User: How does this starting antibody Fv sit on its target, a DUF3052 family protein from Actinomycetes?

Target: MVAFHREYARLAGEAAGLVEDLADHAALWIAWPRRAAGHVSDITENGLREVFLPLGVVDVKVAALGEDWSGLKFVRRKENRTENRKENRTENQKEKRRS

Starting design: VH: EVQLVESGGGLVQPGGSLRLSCAASGFTVENHLMNWVRQAPGKGLEWVGEISAPLPPSTTHYAESVKGRFTISRDDSKNSLYLQMNSLKTEDTAVYYCARIHSIFVMSSGGNYGMDPWGQGTTVTVSS VL: DIVMTQTPLSLSVTPGQPASISCKSSQSLEPFPGFSSLNWVLQKPGQSPQRLIYEASNRDSGVPDRFSGSGSGTDFTLKISRVEAEDVGVYYCMQTLSYLTFGQGTKLEIK

Structure prediction before any mutation:
């Protein structure tokens, strides 16, 4: 999944929806205008971390995506994947029943 | 399956108030940019306003024609979007749609985010 | 506000013939190369609007390949290579760069 945007506020207002739709094993790339190519945007690498890290993903790679885009790659945290949530929930339910 | 269902339309006198509801299923309303769009009888589509996911907080924006009279809100416990309409005018007569319309271009492998679902609409008639 | 202007506003087409709808914006919808904040939406009779084309030229899932979008900057075109009876409805261009603005709509009818 690659999401392209130019304005921080608009991207931030849709970020949770992007993560909700992200499959457990998929990567989410956020692409924004590349400053090294002379483009202007209020999106920054650290701004993206501030928006996305609280949503249960972690950044794993920074790269240019062609000549005009900067990209930051996010993946779902291991503990937040469906398989790990189901496993943890089952153990917690067993503990409740024994007490 | 993603679905939006509007309700609360009806007949109201000028100067009156009405609250529209939009119940969502198949996604979490709180996580998405949501829009209200209206269509007057025999006319085209007109944007009414939006509410964003929390930043926090959520931000709202409105078309000039409704600013100060209409308020968008949501209730996360009911997965529902609302449009509170006050000081209604005859020119507010329309079918009102809620829609999840994305402003971000997504090059996707086919997830639900790439969809722009619209509800079936609810009719508001403002008449004496 | 970004103003969207559609032409024609009404189109009557013999089945099997092509159709073309123009959309012009009051300012560029491509502030950056390769990104066009322009969608095409169809409202069939008695139905809610539905997106056909996103980002100027990408067909939504299930949209027949006889529909194609093109253009950039301020000038955009929707083409139907061979109109069918099921294509009847009102076509809107919609910009998503600065909130939402719709064109006036183009009513497509079969003659």
């Amino acid at each position: 999944m690659v999401a392209f945007h130019r304005e921080y506020a608009r991207l931030a207002g849709e970020a949770a929806g992007l993560v909700e739709d992200l499959a457990d094993h998929a990567a989410l790339w956020i692409a924004w205008p590349r400053r090294a190519a002379g483009h202007v945007s209020d999106i920054t690498e650290n701004g993206l971390r501030e928006v996305f890290l609280p949503l249960g993903v972690v950044d794993v790679k920074v790269a240019a995506l062609g000549e005009d885009w900067s990209g930051l790659k996010f993946v779902r945290r291991k503990e937040n994947r469906t398989e790990n949530r189901k496993e943890n929930r089952t153990e917690n339910q067993k503990e409740k029943r024994r007490s | 399956e993603v679905q939006l269902v509007e309700s609360g339309g009806g007949l109201v006198q000028p100067g009156g108030s009405l609250r529209l509801s939009c119940a969502a299923s198949g996604f979490t309303v709180e996580n998405h940019l949501m829009n209200w769009v209206r269509q007057a009888p025999g006319k085209g589509l007109e944007w009414v306003g939006e509410i964003s996911a929390p930043l926090p907080p959520s931000t709202t924006h409105y078309a000039e024609s409704v600013k100060g009279r209409f308020t968008i809100s949501r209730d996360d416990s009911k997965n529902s979007l609302y449009l509170q309409m006050n000081s209604l005018k005859t020119e507010d007569t329309a079918v009102y749609y809620c829609a999840r319309i994305h402003s971000i271009f997504v090059m996707s492998s086919g997830g639900n985010y790439g969809m722009d679902p619209w509800g079936q609409g609810t009719t508001v008639t403002v008449s004496s | 506000d970004i103003v969207m202007t559609q032409t024609p506003l009404s189109l009557s087409v013999t089945p099997g013939q092509p159709a073309s709808i123009s959309c012009k914006s009051s300012q560029s919808l491509e502030p950056f190369p390769g990104f066009s904040s322009l969608n095409w939406v169809l409202q069939k009779p008695g139905q809610s609007p539905q997106r056909l084309i996103y980002e100027a030229s990408n067909r939504d899932s299930g949209v027949p390949d006889r529909f194609s979008g093109s253009g950039s900057g301020t000038d955009f075109t929707l083409k139907i290579s061979r109109v069918e009876a099921e294509d009847v409805g009102v076509y809107y261009c919609m910009q998503t760069l600065s909130y939402l603005t719709f064109g006036q709509g183009t009513k497509l009818e079969i003659k």

Model: All the structures and binding effects here are computed, not measured. Numbering runs sequentially along each chain; H: and L: mark the binder's heavy and light chains, and unprefixed residues belong to the target.

In CDR-H3, H:Phe105 and H:Met107 pair backbone to backbone with Phe4 and Val2 on the target's first strand. The heavy chain also follows a helical stretch: H:Glu50 forms a salt bridge with Arg10, H:Ala53 and H:Asn31 hydrogen-bond to Gly13 and Gly17, and other residues engage the acidic Glu14, Glu20 and Asp21. CDR-L1 covers Phe4, Arg6 and a patch formed by Pro33, His39, Asp68 and Trp69.

User: What happens on mutating L:phenylalanine 32 to proline?

Model: This is predicted to be advantageous, and the mutant becomes the parent for further mutations. The phenylalanine in CDR-L1 lies against Arg6, Pro33, His39, Asp68 and Trp69, whereas proline only grazes Arg6 and His39. However, L:Pro31 gains a backbone hydrogen bond to Arg6, H:Ala53 settles against Gly13, and H:Ile104 reaches Leu18. Proline restricts the backbone, so a better loop shape may outweigh the lost packing.

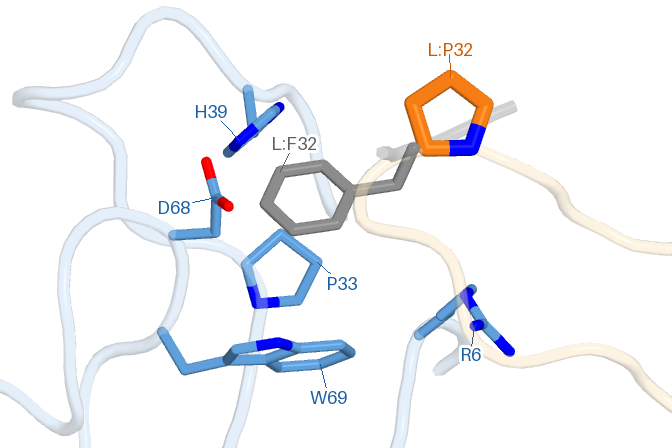
L:phenylalanine 32 to proline, with the old side chain gray, the new one orange, and target Arg6, Pro33, His39, Asp68 and Trp69 blue. These views use one predicted model apiece and draw its polar contacts as dashes; only those that persist from model to model count as bonds in the text.

User: And H:alanine 53 to glutamine?

Model: The prediction is that it is damaging. Alanine in CDR-H2 fits closely against Gly13, and their backbones hydrogen-bond. Glutamine loses both interactions, while the contacts of H:Leu55 with Ala12 and of the L:Pro31 backbone with Arg6 also go. A helix glycine allows a close approach, which probably leaves little room for a long side chain.

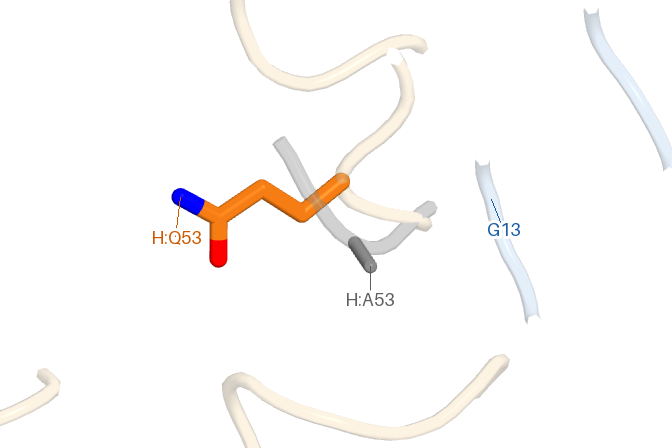
H:alanine 53 to glutamine, beside target Gly13.

User: What about H:serine 52 to aspartate together with L:phenylalanine 35 to arginine?

Model: The pair is predicted to be damaging. H:Ser52 skims Gly13, and the aspartate only skims Arg10. The arginine keeps phenylalanine's packing with Phe4 and Trp69 and adds a backbone hydrogen bond to Arg6. Elsewhere, H:Asn31 gains a bond to Glu20 and H:Leu55 leaves Ala12. These contacts offer no clear explanation, and neither mutation can be singled out.

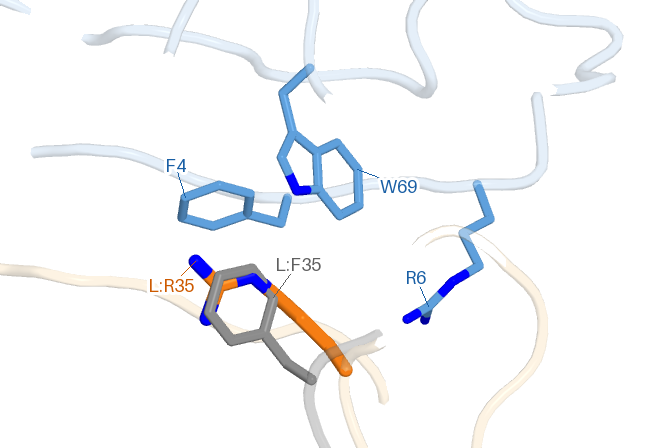
L:phenylalanine 35 to arginine, with target Phe4, Arg6 and Trp69.

User: How does H:histidine 32 to tyrosine fare?

Model: It is predicted to be advantageous and joins the parent. The CDR-H1 histidine rests on Gly17 and hydrogen-bonds to Glu20; tyrosine lies across both. Neighbouring H:Asn31 picks up a hydrogen bond to Glu20, although H:Ala53 loses its packing on Gly13. The larger ring plausibly covers this flat part of the helix better.

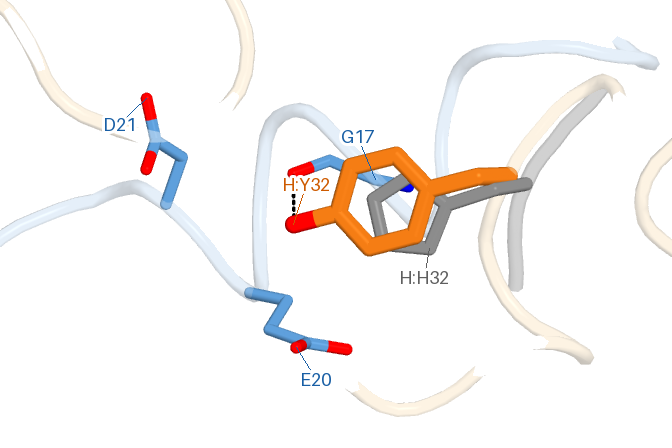
H:histidine 32 to tyrosine, near target Gly17, Glu20 and Asp21.

User: What does H:serine 108 to glycine do?

Model: It is predicted to be tolerated, with essentially no change, so the parent keeps serine. Either residue at this CDR-H3 position merely brushes Met1, suggesting that the hydroxyl contributes little.

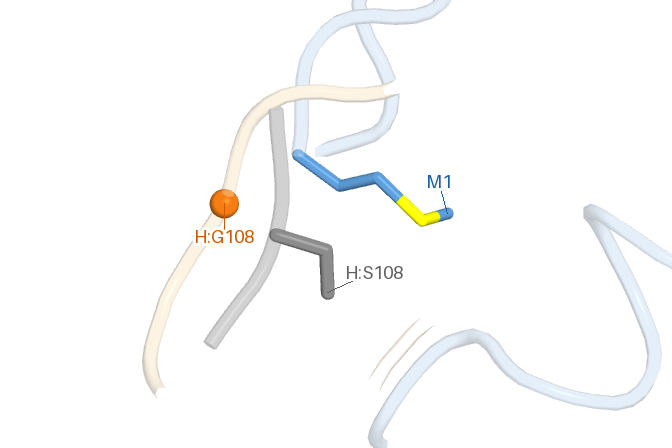
H:serine 108 to glycine, beside target Met1.

User: And H:tyrosine 32 to arginine?

Model: Arginine is predicted to be damaging, and tyrosine stays. The mutant retains the Gly17 contact and replaces the ring's packing on Glu20 with salt bridges to Glu20 and Asp21. Charge pairs must repay the cost of shedding water and ordering a flexible side chain, and here they may be worth less than an aromatic face.

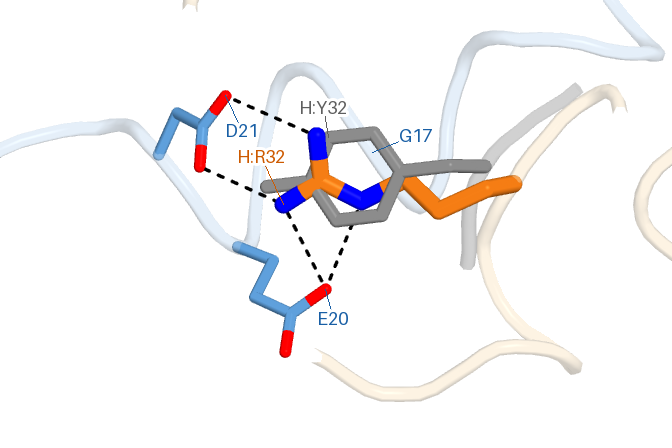
H:tyrosine 32 to arginine, with target Gly17, Glu20 and Asp21.

User: What if H:methionine 107 to phenylalanine is combined with L:proline 32 to isoleucine?

Model: Together they are predicted to be damaging. H:Phe107 preserves methionine's backbone bond to Val2 and its contact with Phe4. Where L:Pro32 hardly meets His39, isoleucine reaches Pro33 and Trp69, and the binder's adjacent L:Pro33 loses its hold on target Pro33, His39 and Asp68. That displacement could outweigh a backbone bond gained between H:Ile104 and Glu14, but the two mutations' effects cannot be separated.

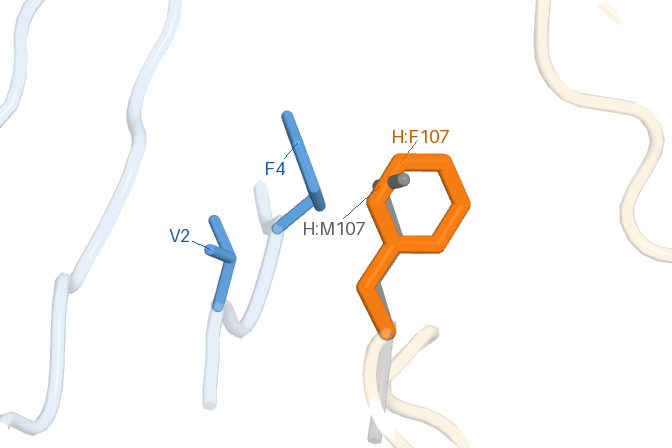
H:methionine 107 to phenylalanine, alongside target Val2 and Phe4.

User: What about L:proline 33 to glutamine?

Model: This mutation is predicted to be damaging. Proline nestles against target Pro33, His39, Asp68 and Trp69 while its backbone hydrogen-bonds to Arg6. Glutamine keeps the packing but loses that bond, and a new contact between H:Tyr113 and Met1 does not compensate. The proline ring probably helps aim the backbone at Arg6.

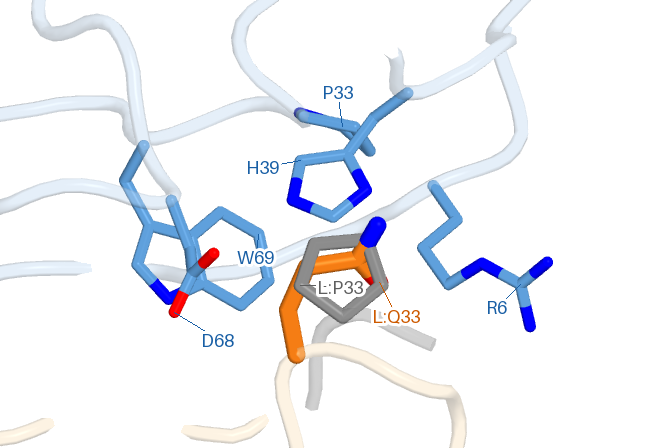
L:proline 33 to glutamine, among target Arg6, Pro33, His39, Asp68 and Trp69.

User: And H:leucine 33 to threonine with L:phenylalanine 35 to alanine?

Model: The combination is predicted to be severely damaging. Leucine's packing against Glu14 dwindles to glancing contact. Alanine gives up phenylalanine's contacts with Phe4 and Trp69, along with the backbone bond to Arg6 present in this parent. CDR-H2 also loses its grip on Ala12 and Gly13. Smaller side chains seem to loosen two regions at once, though each one's share is unknown.

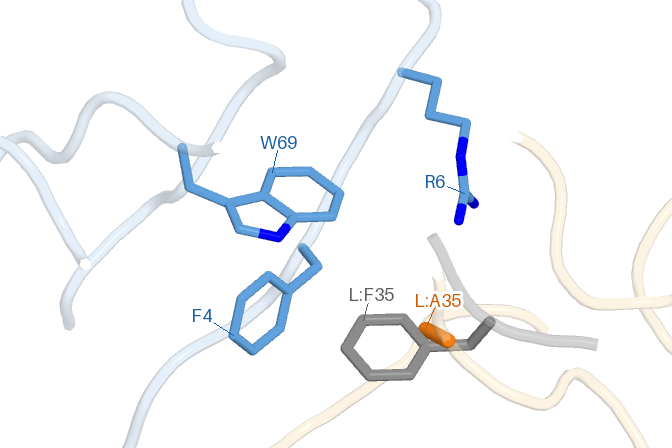
L:phenylalanine 35 to alanine, with target Phe4, Arg6 and Trp69.

User: How about H:asparagine 31 to aspartate?

Model: Aspartate here is predicted to be damaging. The Ala16 contact and Gly17 backbone bond survive, but asparagine's hydrogen bond to Glu20 gives way to two neighbouring negative charges. H:Thr28 also loses its backbone bond to Glu20. Replacing a hydrogen-bond donor with a repelling carboxylate is the likely cause.

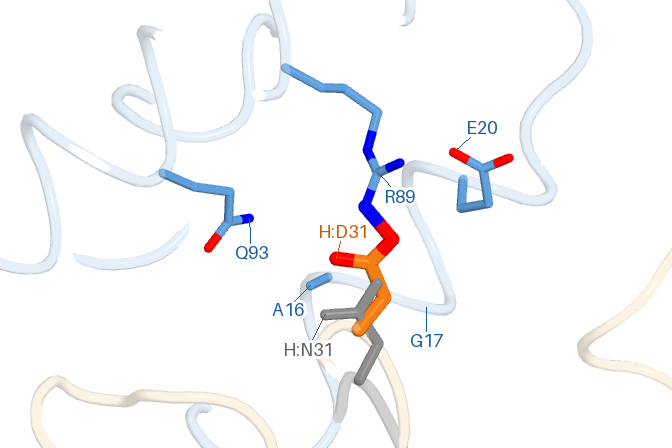
H:asparagine 31 to aspartate, with target residues including Ala16, Gly17 and Glu20.

User: What happens with L:proline 33 to leucine?

Model: It is predicted to be strongly damaging. Like glutamine, leucine still touches target Pro33, His39, Asp68 and Trp69 but forfeits the backbone bond to Arg6. Since polar and hydrophobic replacements both suffer, proline's geometry appears to be what matters. The contacts do not show why leucine costs more.

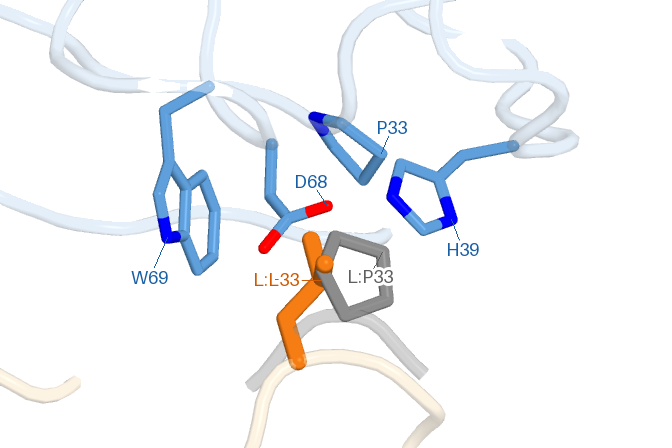
L:proline 33 to leucine, against target Pro33, His39, Asp68 and Trp69.

User: And H:proline 54 to threonine?

Model: Threonine is predicted to be advantageous and is carried forward. The CDR-H2 proline scarcely reaches Ala12, and threonine has no consistent target contact. H:Pro56 takes over from H:Leu55 against Ala12, H:Ile104 adds packing on Ala3, and L:Phe35 does so on Arg6, while H:Ser103 loses a hydrogen bond to Arg10. The benefit looks indirect, perhaps because a freer loop can reseat itself.

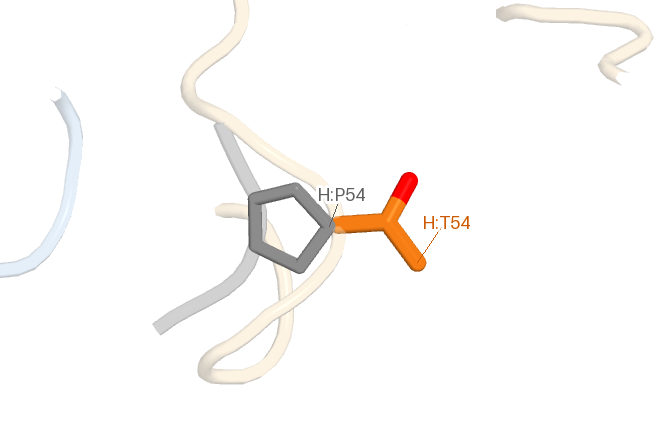
H:proline 54 to threonine, with no target residue near enough to draw.

User: What does H:serine 103 to histidine do?

Model: The change is predicted to be damaging. This CDR-H3 serine holds Glu14 through both its backbone and its hydroxyl. Histidine keeps only the backbone bond there, instead packing against and hydrogen-bonding to Arg10, and L:Phe35 loses its packing on Arg6. A small donor directed at Glu14 seems the better fit.

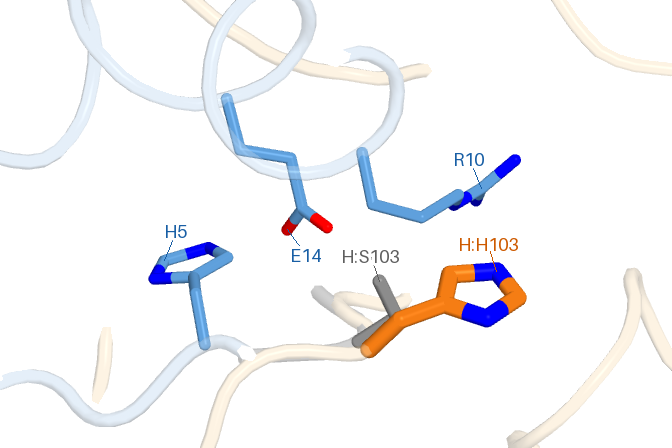
H:serine 103 to histidine, near target His5, Arg10 and Glu14.

User: How does L:proline 31 to asparagine fare?

Model: It is predicted to be damaging. Asparagine stays against Arg6 and swaps proline's backbone bond for side-chain bonds to Arg6 and Glu7. L:Pro32 gains contacts with Phe4 and His5, and H:Ser103 with Arg10, but L:Pro33 loses its Arg6 bond and H:Ile104 leaves Ala3 and Leu18. Arg6 may be better held by a rigid backbone than by a mobile side chain.

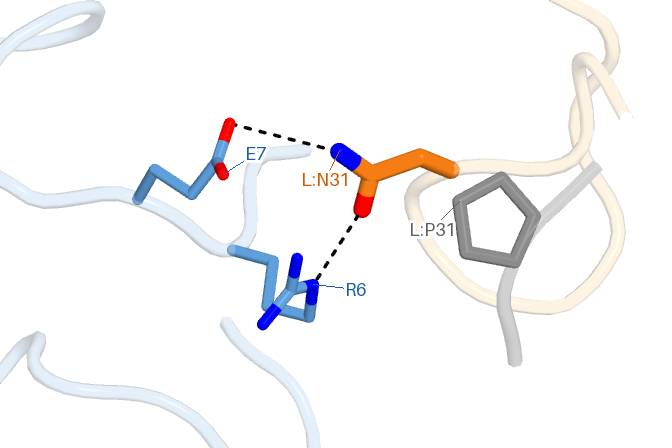
L:proline 31 to asparagine, beside target Arg6 and Glu7.

User: And L:phenylalanine 35 to tyrosine?

Model: The added hydroxyl is predicted to be damaging. Tyrosine retains phenylalanine's interactions with Phe4, Arg6 and Trp69 and even adds a hydrogen bond to the Phe4 backbone, so the contacts leave this result unexplained.

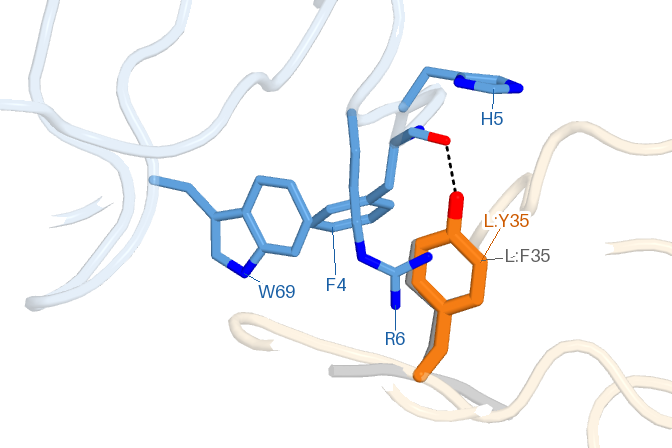
L:phenylalanine 35 to tyrosine, with target Phe4, His5, Arg6 and Trp69.

User: What about H:histidine 102 to arginine with H:isoleucine 104 to aspartate?

Model: This pair is predicted to be advantageous, and both enter the parent. Histidine only brushes Glu14, whereas arginine hydrogen-bonds to its backbone and lies against Leu18, as H:Tyr113 trades Leu18 for Met1. Isoleucine contacts Ala3, His5, Glu14 and Leu18; aspartate concentrates on His5, with packing and a hydrogen bond, but brings its charge near Glu14. The new bonds may outweigh that repulsion, and arginine's positive charge may soften it. Neither mutation can be credited alone.

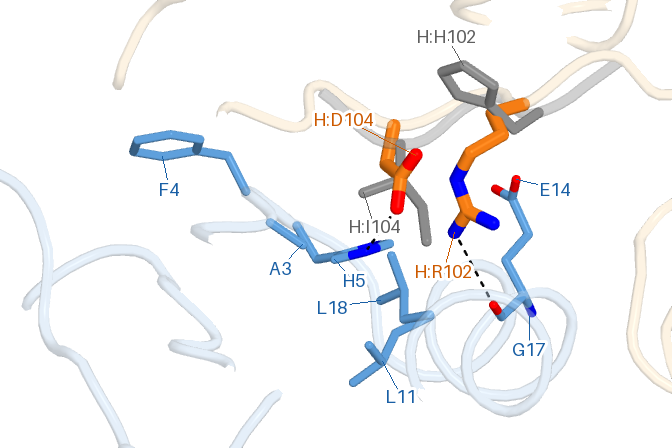
H:histidine 102 to arginine and H:isoleucine 104 to aspartate, with target residues including Ala3, His5, Glu14 and Leu18.

User: Which design is best overall?

Model: The current parent, which differs from the start by L:Pro32, H:Tyr32, H:Thr54, H:Arg102 and H:Asp104. Together these are predicted to be highly advantageous, and the interface is modelled with confidence.

Final design: VH: EVQLVESGGGLVQPGGSLRLSCAASGFTVENYLMNWVRQAPGKGLEWVGEISATLPPSTTHYAESVKGRFTISRDDSKNSLYLQMNSLKTEDTAVYYCARIRSDFVMSSGGNYGMDPWGQGTTVTVSS VL: DIVMTQTPLSLSVTPGQPASISCKSSQSLEPPPGFSSLNWVLQKPGQSPQRLIYEASNRDSGVPDRFSGSGSGTDFTLKISRVEAEDVGVYYCMQTLSYLTFGQGTKLEIK

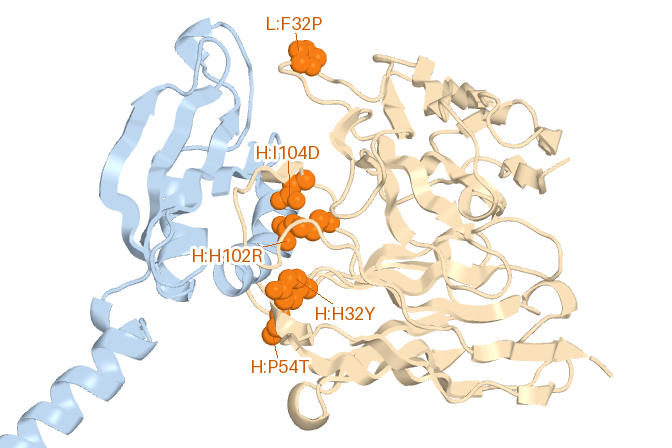
The final complex, with the target pale blue, the binder pale orange, and side chains that differ from the start as orange spheres.

User: So what does this target want from a binder?

Model: Along the helix, the predictions favor a neutral donor at H:Asn31 for Glu20, an aromatic ring at H:Tyr32 over Gly17, a small residue at H:Ala53 against Gly13, and a compact hydroxyl at H:Ser103 for Glu14. H:Arg102 and H:Asp104 are favored as a pair, and threonine over proline at H:54. The strand pairing by H:Phe105 and H:Met107 persists in the best design, as do H:Leu33 against Glu14 and the salt bridge from H:Glu50 to Arg10.

In the light chain, they favor prolines at L:31, L:32 and L:33, which appear to present the backbone to Arg6 and seat the loop on the Trp69 patch, plus an unsubstituted ring at L:Phe35.

They argue against a long side chain facing Gly13, an acid beside Glu20, arginine at H:32, replacing those CDR-L1 prolines, and shrinking H:Leu33 and L:Phe35 together. On this surface, close fit and loop shape seem to count for more than extra polar contacts alone.